# Substitutions in a minibinder against thioredoxin

The target was thioredoxin from Bacillaceae.

Target sequence: MSLNSWFDKGMTFGEYVDSMSVNKEQLQYIYNEVSIPEDTAQKLSSLKEKNWKVVALTADWCGDALLNVPVIQKMAEIANIDTRFLIRDENLELMDQYLTNGKSRSIPIFIFMDTEGKEVKVWGPRSEQVEGLVSEMKKDFPAKDDPNFQEKQTAVLKTIRETFVENKALWSSVIESVEQKFLS

Starting minibinder: MDEILKELLKEFEKMKKKYPSFFKIYVKSGDLTREQAKEIFDDMMDNLNFEEEPFLSLLAKYLSQ

Modelled complex:
């Protein structure tokens, strides 16, 4: 199946948000609150003539998707990039072509293409700054045999999620990472 | 069947209802084998936004045996 066919199968952003049963309000919060700096917006506007499209592999249960989807959607709107969203677990044929480190079905993955469906850029699942934060916080993950596994795991995950929703410096790191991908 | 596996299977049914998209690929596999439990655990540990779920800790206990 070509990238154009995968794009055509995807939901619009509005359809994706309407389909969410988890993280919907938090995703909408980030979308409404993120502000793209004017200098970045000018650079994104220069991409309008390229007529790029993007298909994203995502799911509502994913914390990285909660952070990255609304930020990148707002950037895509400025760049006049049409966006479509595919649920990872319903589209493994595509997902398995975009494995993280050749191994993990990590999401979100944004696959940018030209009008002919040729891949031009791939972004995801995280900015370097977010990856560094997550790696540091994962040091607090309990071992499988820890008698306090549930409490420790819950505390770590809750902290990560709260940070993704509340720490605007992480939103800025996503903006900067995506901008750099587009200019490289 | 040990008590951990019994509770794990009970929570697995709850998780399939709460996160139907995530568990869609695992439901089709039939019974919850130890190999599938490892795959589910690794997939869940790669994701950062499962709220407090007894299922994840039960997977950890089961796999540590």
């Amino acid at each position: 199946m070509s990238l154009n066919s995968w794009f055509d199968k995807g939901m619009t952003f509005g359809e994706y948000v309407d389909s969410m049963s988890v993280n919907k309000e938090q995703l909408q919060y980030i979308y409404n609150e993120v502000s793209i700096p004017e200098d970045t917006a000018q650079k994104l506007s220069s991409l309008k003539e390229k007529n790029w499209k993007v298909v994203a592999l995502t799911a509502d249960w994913c914390g990285d998707a909660l952070l990255n989807v609304p930020v990148i959607q707002k950037m895509a709107e400025i760049a006049n990039i049409d966006t479509r969203f595919l649920i990872r677990d319903e589209n493994l044929e595509l997902m398995d072509q975009y494995l993280t480190n050749g191994k993990s079905r990590s999401i979100p993955i944004f696959i940018f293409m030209d009008t002919e469906g040729k891949e031009v850029k791939v972004w995801g699942p995280r900015s370097e700054q977010v990856e560094g934060l997550v790696s540091e916080m994962k040091k607090d993950f309990p071992a499988k045999d820890d008698p306090n596994f549930q409490e420790k795991q819950t505390a770590v995950l809750k902290t990560i999620r709260e940070t993704f929703v509340e720490n605007k410096a992480l939103w800025s790191s996503v903006i900067e990472s995506v901008e750099q991908k587009f200019l490289s | 069947m040990d008590e951990i596996l019994k509770e794990l299977l009970k929570e697995f049914e709850k998780m399939k209802k709460k996160y139907p998209s995530f568990f869609k690929i695992y439901v089709k596999s039939g019974d919850l084998t130890r190999e599938q439990a490892k795959e589910i655990f690794d997939d869940m540990m790669d994701n950062l936004n499962f709220e407090e779920e007894p299922f994840l800790s039960l997977l950890a206990k089961y796999l540590s045996q």

Nothing was measured in a lab: the structures were predicted, and every effect was judged by how a model rated the interface.

## 1. Binder position 57

We began with isoleucine in place of Ser57, in the binder's fourth helix, and computed binding went down. The serine had rested against the target's Phe149 and Gln150 and formed a hydrogen bond with Gln150. Isoleucine still touched Gln150, but its side chain cannot hydrogen-bond, which may explain the loss. We kept the starting design.

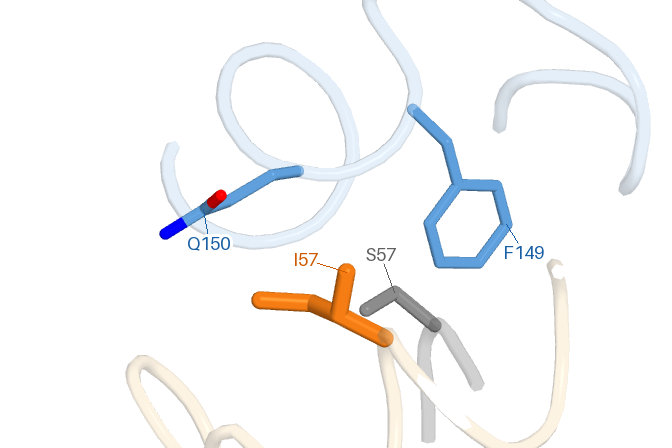
Isoleucine in place of Ser57 near Phe149 and Gln150, with the old side chain gray, the new one orange and the target's residues blue. Only one of the repeated predictions is pictured each time, with dashes for its possible hydrogen bonds; the discussion ignores those that don't recur across predictions.

## 2. Binder position 48

Next came methionine in place of Leu48, in the loop after the third helix, which left predicted binding about the same. Leucine had lain against the target's Val134 and Ile160. The flexible methionine kept both and also reached Lys138 and Phe141. So here, touching more of the target brought no benefit, and leucine stayed.

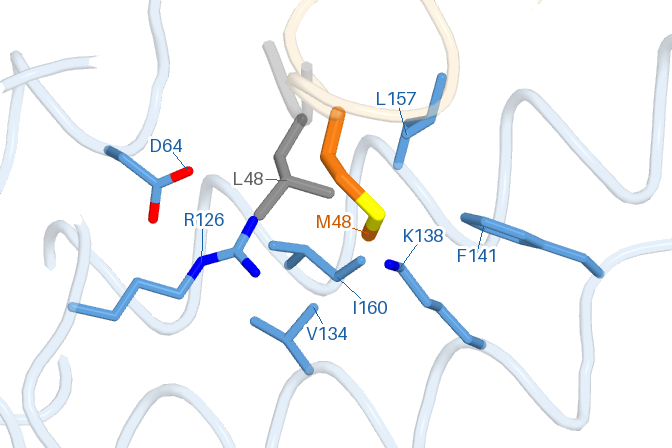
Methionine in place of Leu48, with target residues including Val134, Lys138, Phe141 and Ile160.

## 3. Binder position 48

With alanine in place of Leu48, the model gave a predicted gain. The small side chain left the target's Val134 and Ile160 and sat against Trp61. Around it, the backbones of the binder's Met45 and Phe50 gained hydrogen bonds to the target's Lys138 and Gln153, respectively.

Why would a smaller residue help? Perhaps it let the loop settle in a way that neither leucine nor methionine allowed. This design became the running best.

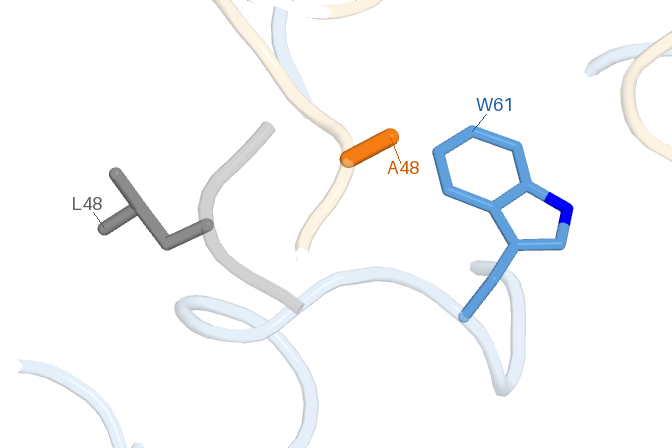
Alanine in place of Leu48 beside the target's Trp61, with the old binder laid onto the new pose.

## 4. Binder position 43

Putting glutamine in place of Asp43, in the third helix, produced a large predicted loss. The aspartate had formed a salt bridge with the target's Arg88, and neutral glutamine offered only a hydrogen bond. Other contacts shifted too: the binder's Asp46 gained a salt bridge to the target's Lys138, while its Ile25 lost touch with the target's Asp89. The likeliest reading was that a negative charge opposite Arg88 mattered, and we retained Asp43.

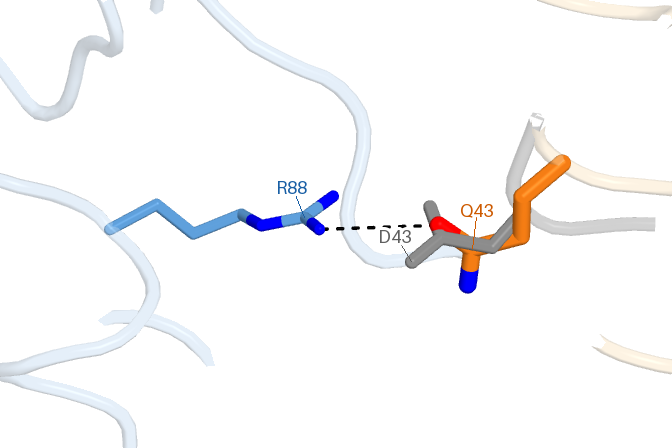
Glutamine in place of Asp43, with the target's Arg88.

## 5. Binder position 49

Back in the loop, phenylalanine in place of Asn49 was predicted to stabilize the complex. Asparagine had hydrogen-bonded to the backbone of the target's Leu157, and its own backbone had paired with that of Trp61. Phenylalanine gave up those bonds and leaned against Trp61, a natural partner for an aromatic ring.

Meanwhile, the binder's Tyr19 also came onto Trp61, and its Asn47 and Ala48 formed backbone hydrogen bonds with the target's Gly63. Together these plausibly outweighed the polar contacts lost. Phe49 joined Ala48 in the running best.

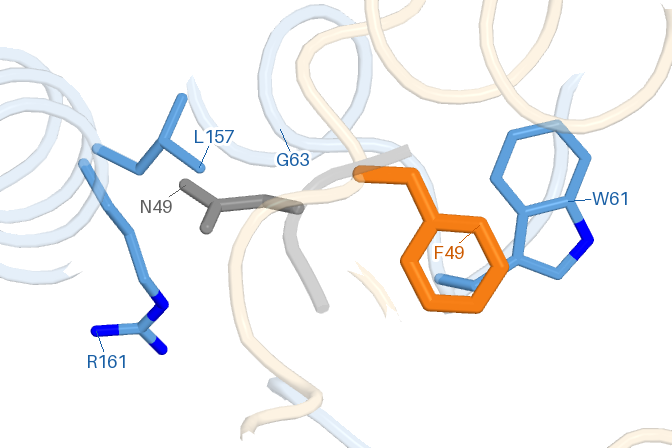
Phenylalanine in place of Asn49, with the target's Trp61, Gly63, Leu157 and Arg161.

## 6. Binder position 47

Aspartate in place of Asn47, at the end of the third helix, made the design less likely to bind, by the model. Asparagine had touched the target's Trp61, paired backbone to backbone with Gly63, and hydrogen-bonded to the backbones of Arg105 and Ile107. Aspartate stayed on Trp61 and gained a salt bridge to Arg88, but lost those hydrogen bonds.

The two side chains are similar in shape, yet only asparagine's amide can donate a hydrogen bond. That ability seemed to be worth more than the new charge pair, and Asn47 remained.

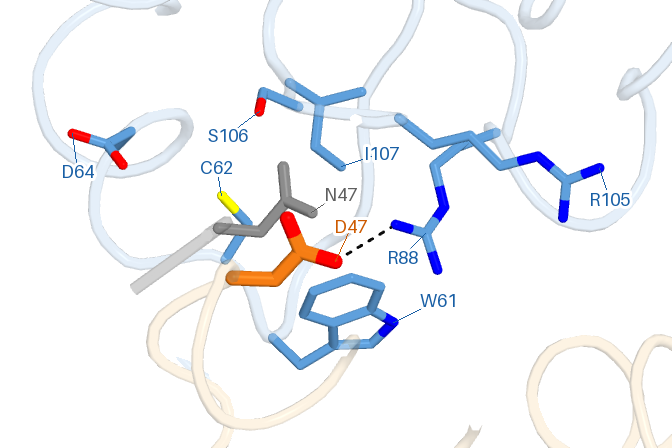
Aspartate in place of Asn47, with target residues including Trp61, Arg88, Arg105 and Ile107.

## 7. Binder position 56

This step tried isoleucine in place of Leu56, in the fourth helix, and computed binding held roughly steady. Both residues lay against the target's Leu157. They are equally large and similarly hydrophobic, so the contact apparently tolerated a change in branching. The substitution was not carried forward.

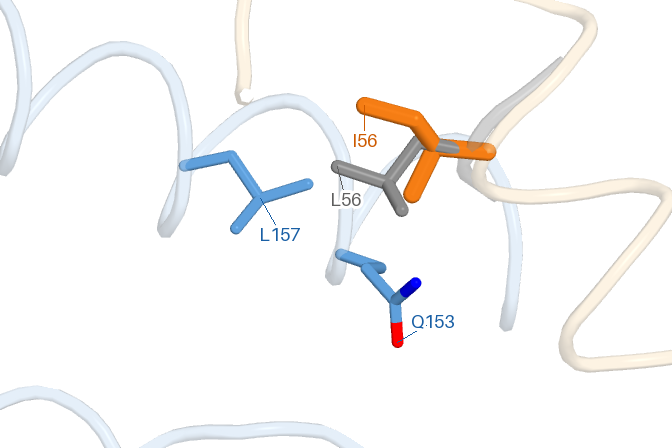
Isoleucine in place of Leu56, with the target's Gln153 and Leu157.

## 8. Binder position 53

Earlier in the same helix, aspartate in place of Glu53 brought no real predicted gain or loss. Glutamate had touched the target's Thr154 and hydrogen-bonded to it. Aspartate, one carbon shorter, made no lasting contact with the target. That suggested the bond to Thr154 contributed little. The running best was unchanged.

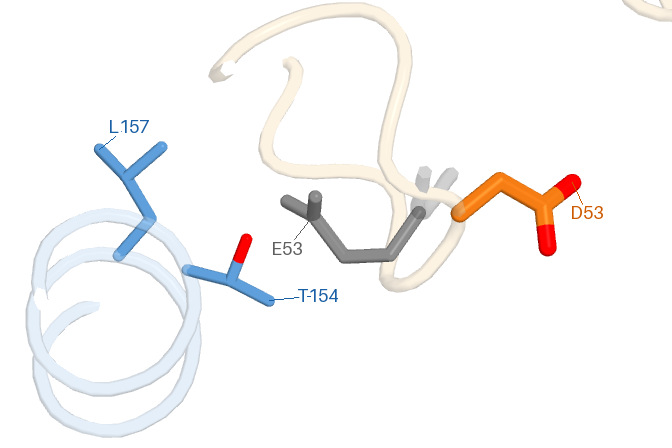
Aspartate in place of Glu53, with the target's Thr154 and Leu157.

## 9. Binder position 19

With isoleucine in place of Tyr19, in the loop before the second helix, computed binding went down sharply. The tyrosine had lain against the target's Val22 and Trp61, whereas isoleucine found no stable contact. The effect spread: the binder's Phe22 came off Trp61, its Ile25 left the target's Leu92, and its Asn47 lost the hydrogen bond to the target's Arg105.

Despite a few new contacts elsewhere, it seemed that the long aromatic side chain had helped seat this whole side of the binder. We kept Tyr19.

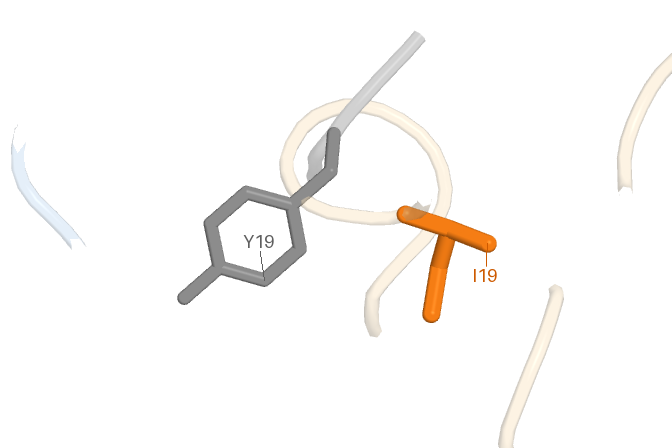
Isoleucine in place of Tyr19, with the old binder laid onto the new pose and no target residue close enough to be drawn.

## 10. Binder position 53

Asparagine in place of Glu53 left the design about as likely to bind, by the model. The shorter, neutral side chain gave up the hydrogen bond to the target's Thr154 and only grazed Gln150. The binder's Asn47 also lost its backbone bond to the target's Gly63. Neither length nor charge at position 53 appeared essential in this design, and we did not adopt the substitution.

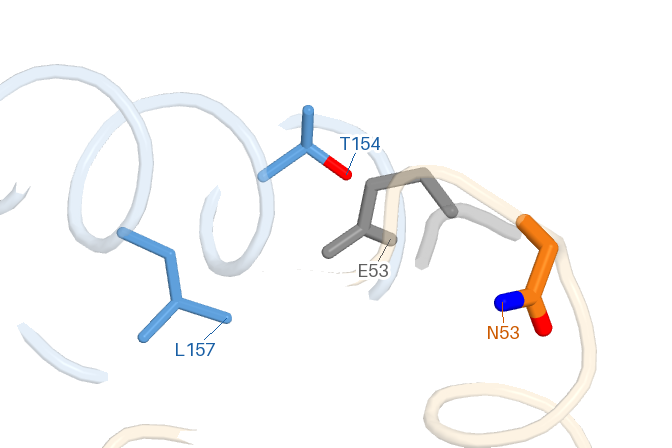
Asparagine in place of Glu53, with the target's Thr154 and Leu157.

## 11. Binder position 53

We then had valine in place of Glu53, and the predicted stability of the complex hardly moved. Valine could not make glutamate's hydrogen bond, but it nestled against the target's Gln150, Gln153 and Thr154. A few contacts appeared elsewhere, while the backbone bond from the binder's Asn47 to the target's Gly63 again disappeared. Acidic, neutral polar and hydrophobic residues had now all fared alike here. Glutamate stayed.

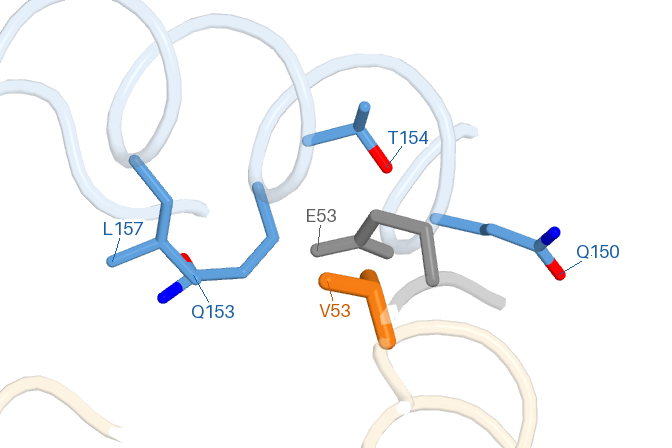
Valine in place of Glu53, with the target's Gln150, Gln153, Thr154 and Leu157.

## 12. Binder position 47

Glycine in place of Asn47 was predicted to destabilize the complex. Its backbone still paired with the target's Gly63 and now with Asp64 too. With no side chain, however, it lost the contact with Trp61 and the hydrogen bonds to Arg105 and Ile107. The binder's Phe49 also left Trp61, and its Phe50 left the target's Leu157 and Ile160.

Aspartate and glycine had both lost the bonds to Arg105 and Ile107, which pointed to the asparagine amide as an anchor. It remained in the running best.

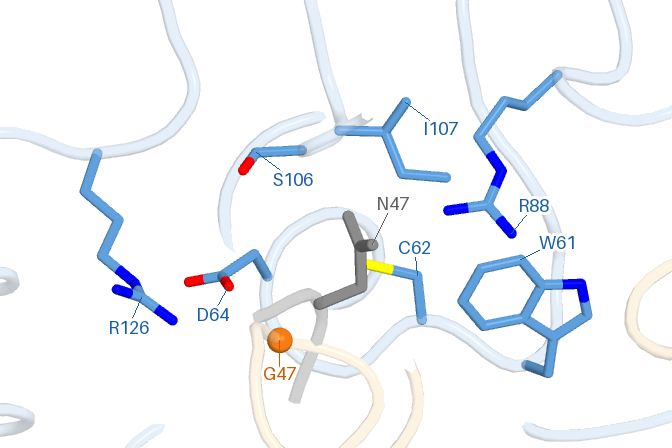
Glycine in place of Asn47, with target residues including Trp61, Asp64 and Ile107.

## 13. Binder position 57

Histidine in place of Ser57 made little difference to computed binding. In the running best, the serine now touched the target's Gln150 and hydrogen-bonded to Thr154. Histidine preserved both interactions and rested against Thr154 as well.

Recall that isoleucine had given a predicted loss here, although in the starting design. Together, the results suggested that polarity mattered more than small size. We stayed with serine.

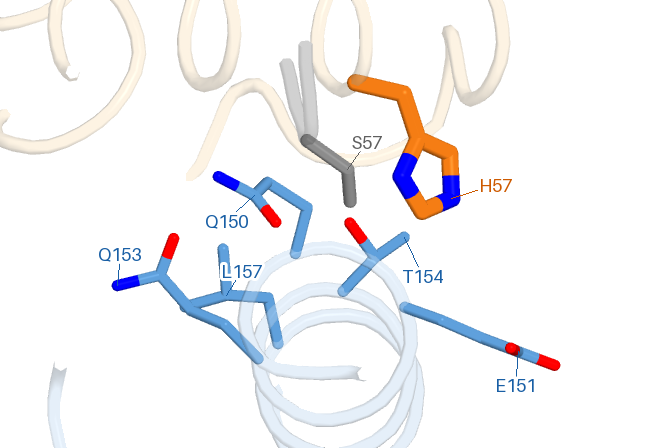
Histidine in place of Ser57, with target residues including Gln150 and Thr154.

## 14. Binder position 54

With leucine in place of Pro54, early in the fourth helix, computed binding went up. Both residues merely brushed the target's Gln150, so their own contacts did not explain the gain. The changes lay elsewhere: the binder's Glu53 gained a contact with the target's Leu157 and a salt bridge to Arg161, and the backbone of the binder's Met45 regained its hydrogen bond to the target's Lys138.

Proline restricts the backbone, and replacing it may have let nearby residues sit more favorably. Leu54 entered the running best.

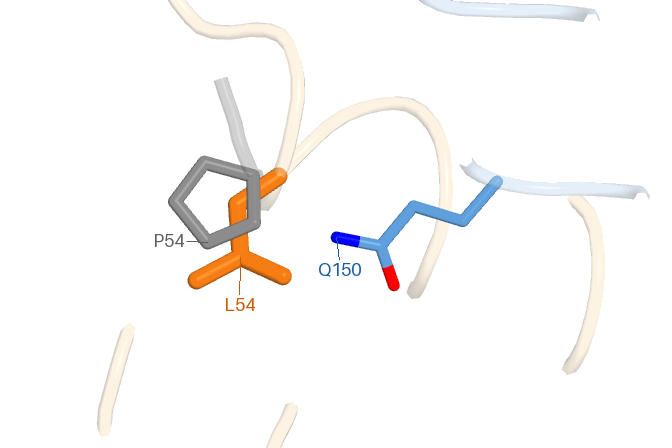
Leucine in place of Pro54, with the target's Gln150.

## 15. Binder position 48

Glycine in place of Ala48 gave a predicted loss. Alanine by now fitted against the target's Gly63 and Phe164, with a backbone hydrogen bond to Gly63. Glycine kept the bond but lost the snug fit. The binder's Met45 and Glu53 also lost their links to the target's Lys138 and Arg161, respectively.

Taken with leucine and methionine, this suggested that a methyl group suited the spot, filling a little space without crowding it. Glycine may also have loosened the loop. We kept alanine.

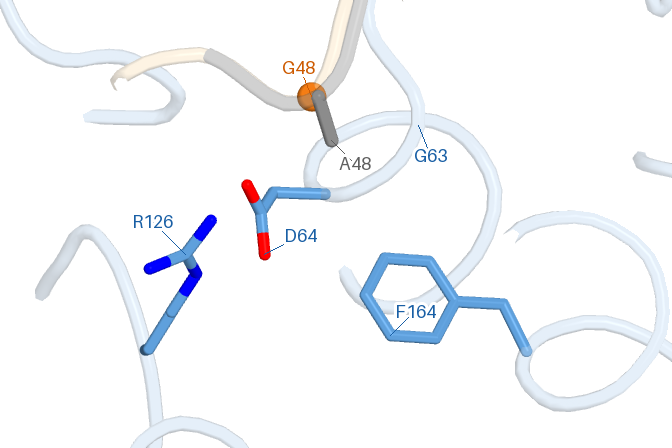
Glycine in place of Ala48, with the target's Gly63, Asp64, Arg126 and Phe164.

## 16. Binder position 56

Isoleucine in place of Leu56, now alongside Leu54, was again essentially neutral by the model. Either side chain rested on the target's Leu157, just as in step 7. This hydrophobic contact seemed to accept both shapes, and leucine was retained.

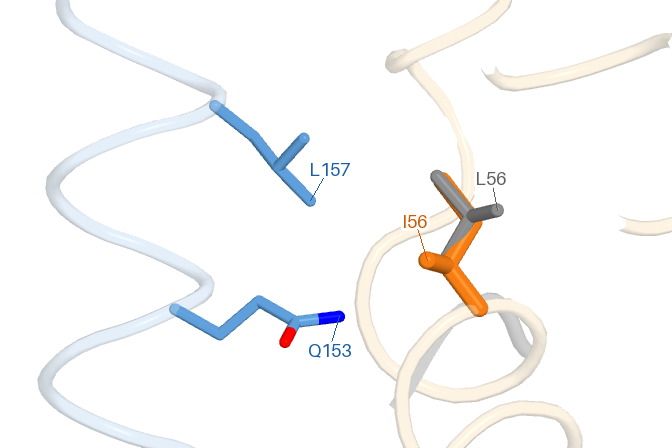
Isoleucine in place of Leu56, with the target's Gln153 and Leu157.

## 17. Binder position 41

In the third helix, tyrosine in place of Phe41 left computed binding near its previous level. Phenylalanine had no persistent target contact in the running best, and tyrosine only skimmed the target's Gln153. The binder's Glu53 lost its contact with the target's Leu157. The added hydroxyl apparently found little to do, and the substitution was set aside.

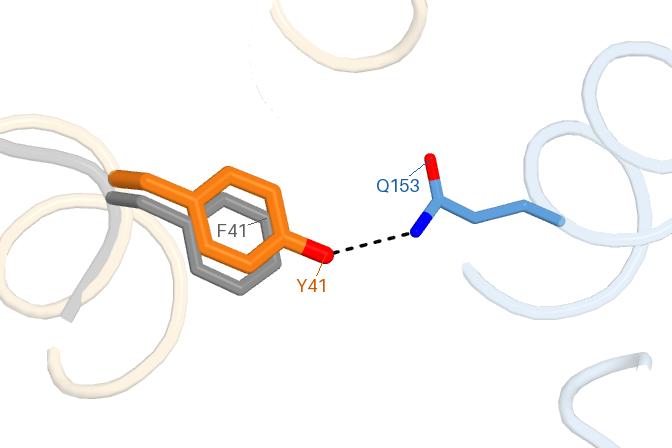
Tyrosine in place of Phe41, with the target's Gln153.

## What this target wanted from a binder

The best design overall came from step 14 and carried alanine in place of Leu48, phenylalanine in place of Asn49 and leucine in place of Pro54. By the model, it was far more likely to bind than the starting design, and its interface was predicted with confidence.

Final sequence: MDEILKELLKEFEKMKKKYPSFFKIYVKSGDLTREQAKEIFDDMMDNAFFEEELFLSLLAKYLSQ

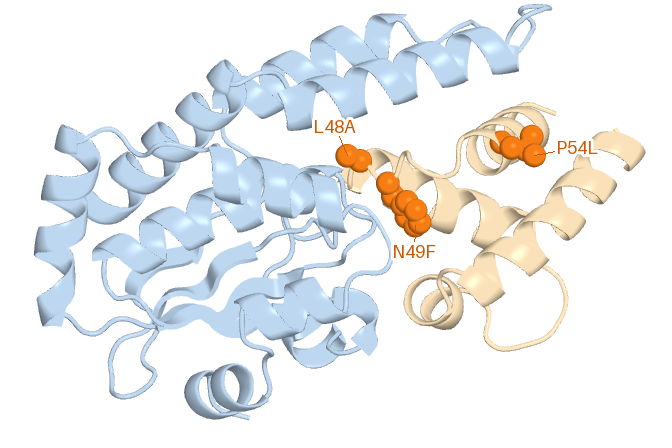
The whole final complex, with the target pale blue, the binder pale orange and the side chains that differ from the start as orange spheres.

So what should we take away? The predictions favored aromatic side chains around the target's Trp61, supplied by the binder's Tyr19 and Phe49, with Phe22 alongside them, though it was never varied. They favored a negative charge at binder position 43, facing the target's Arg88, and asparagine at 47, bonding to the target's backbone at Arg105 and Ile107. At 48 they preferred alanine, tucked against the target's Gly63 and Phe164.

On the target's helical face, the binder's Phe50 lay against Leu157, Ile160 and Arg161, and its Glu51 and Glu53 formed salt bridges with Arg161. Positions 50 and 51 went untested, and 53 was tolerant before its bridge appeared. The model preferred leucine to proline at 54, accepted leucine or isoleucine at 56, and appeared to favor a hydrogen-bonding side chain at 57.

Above all, the predictions argued against removing the charge at 43 or the aromatic ring at 19. They also disfavored giving up the amide at 47, using isoleucine at 57, and choosing either a bulky side chain or none at all at 48.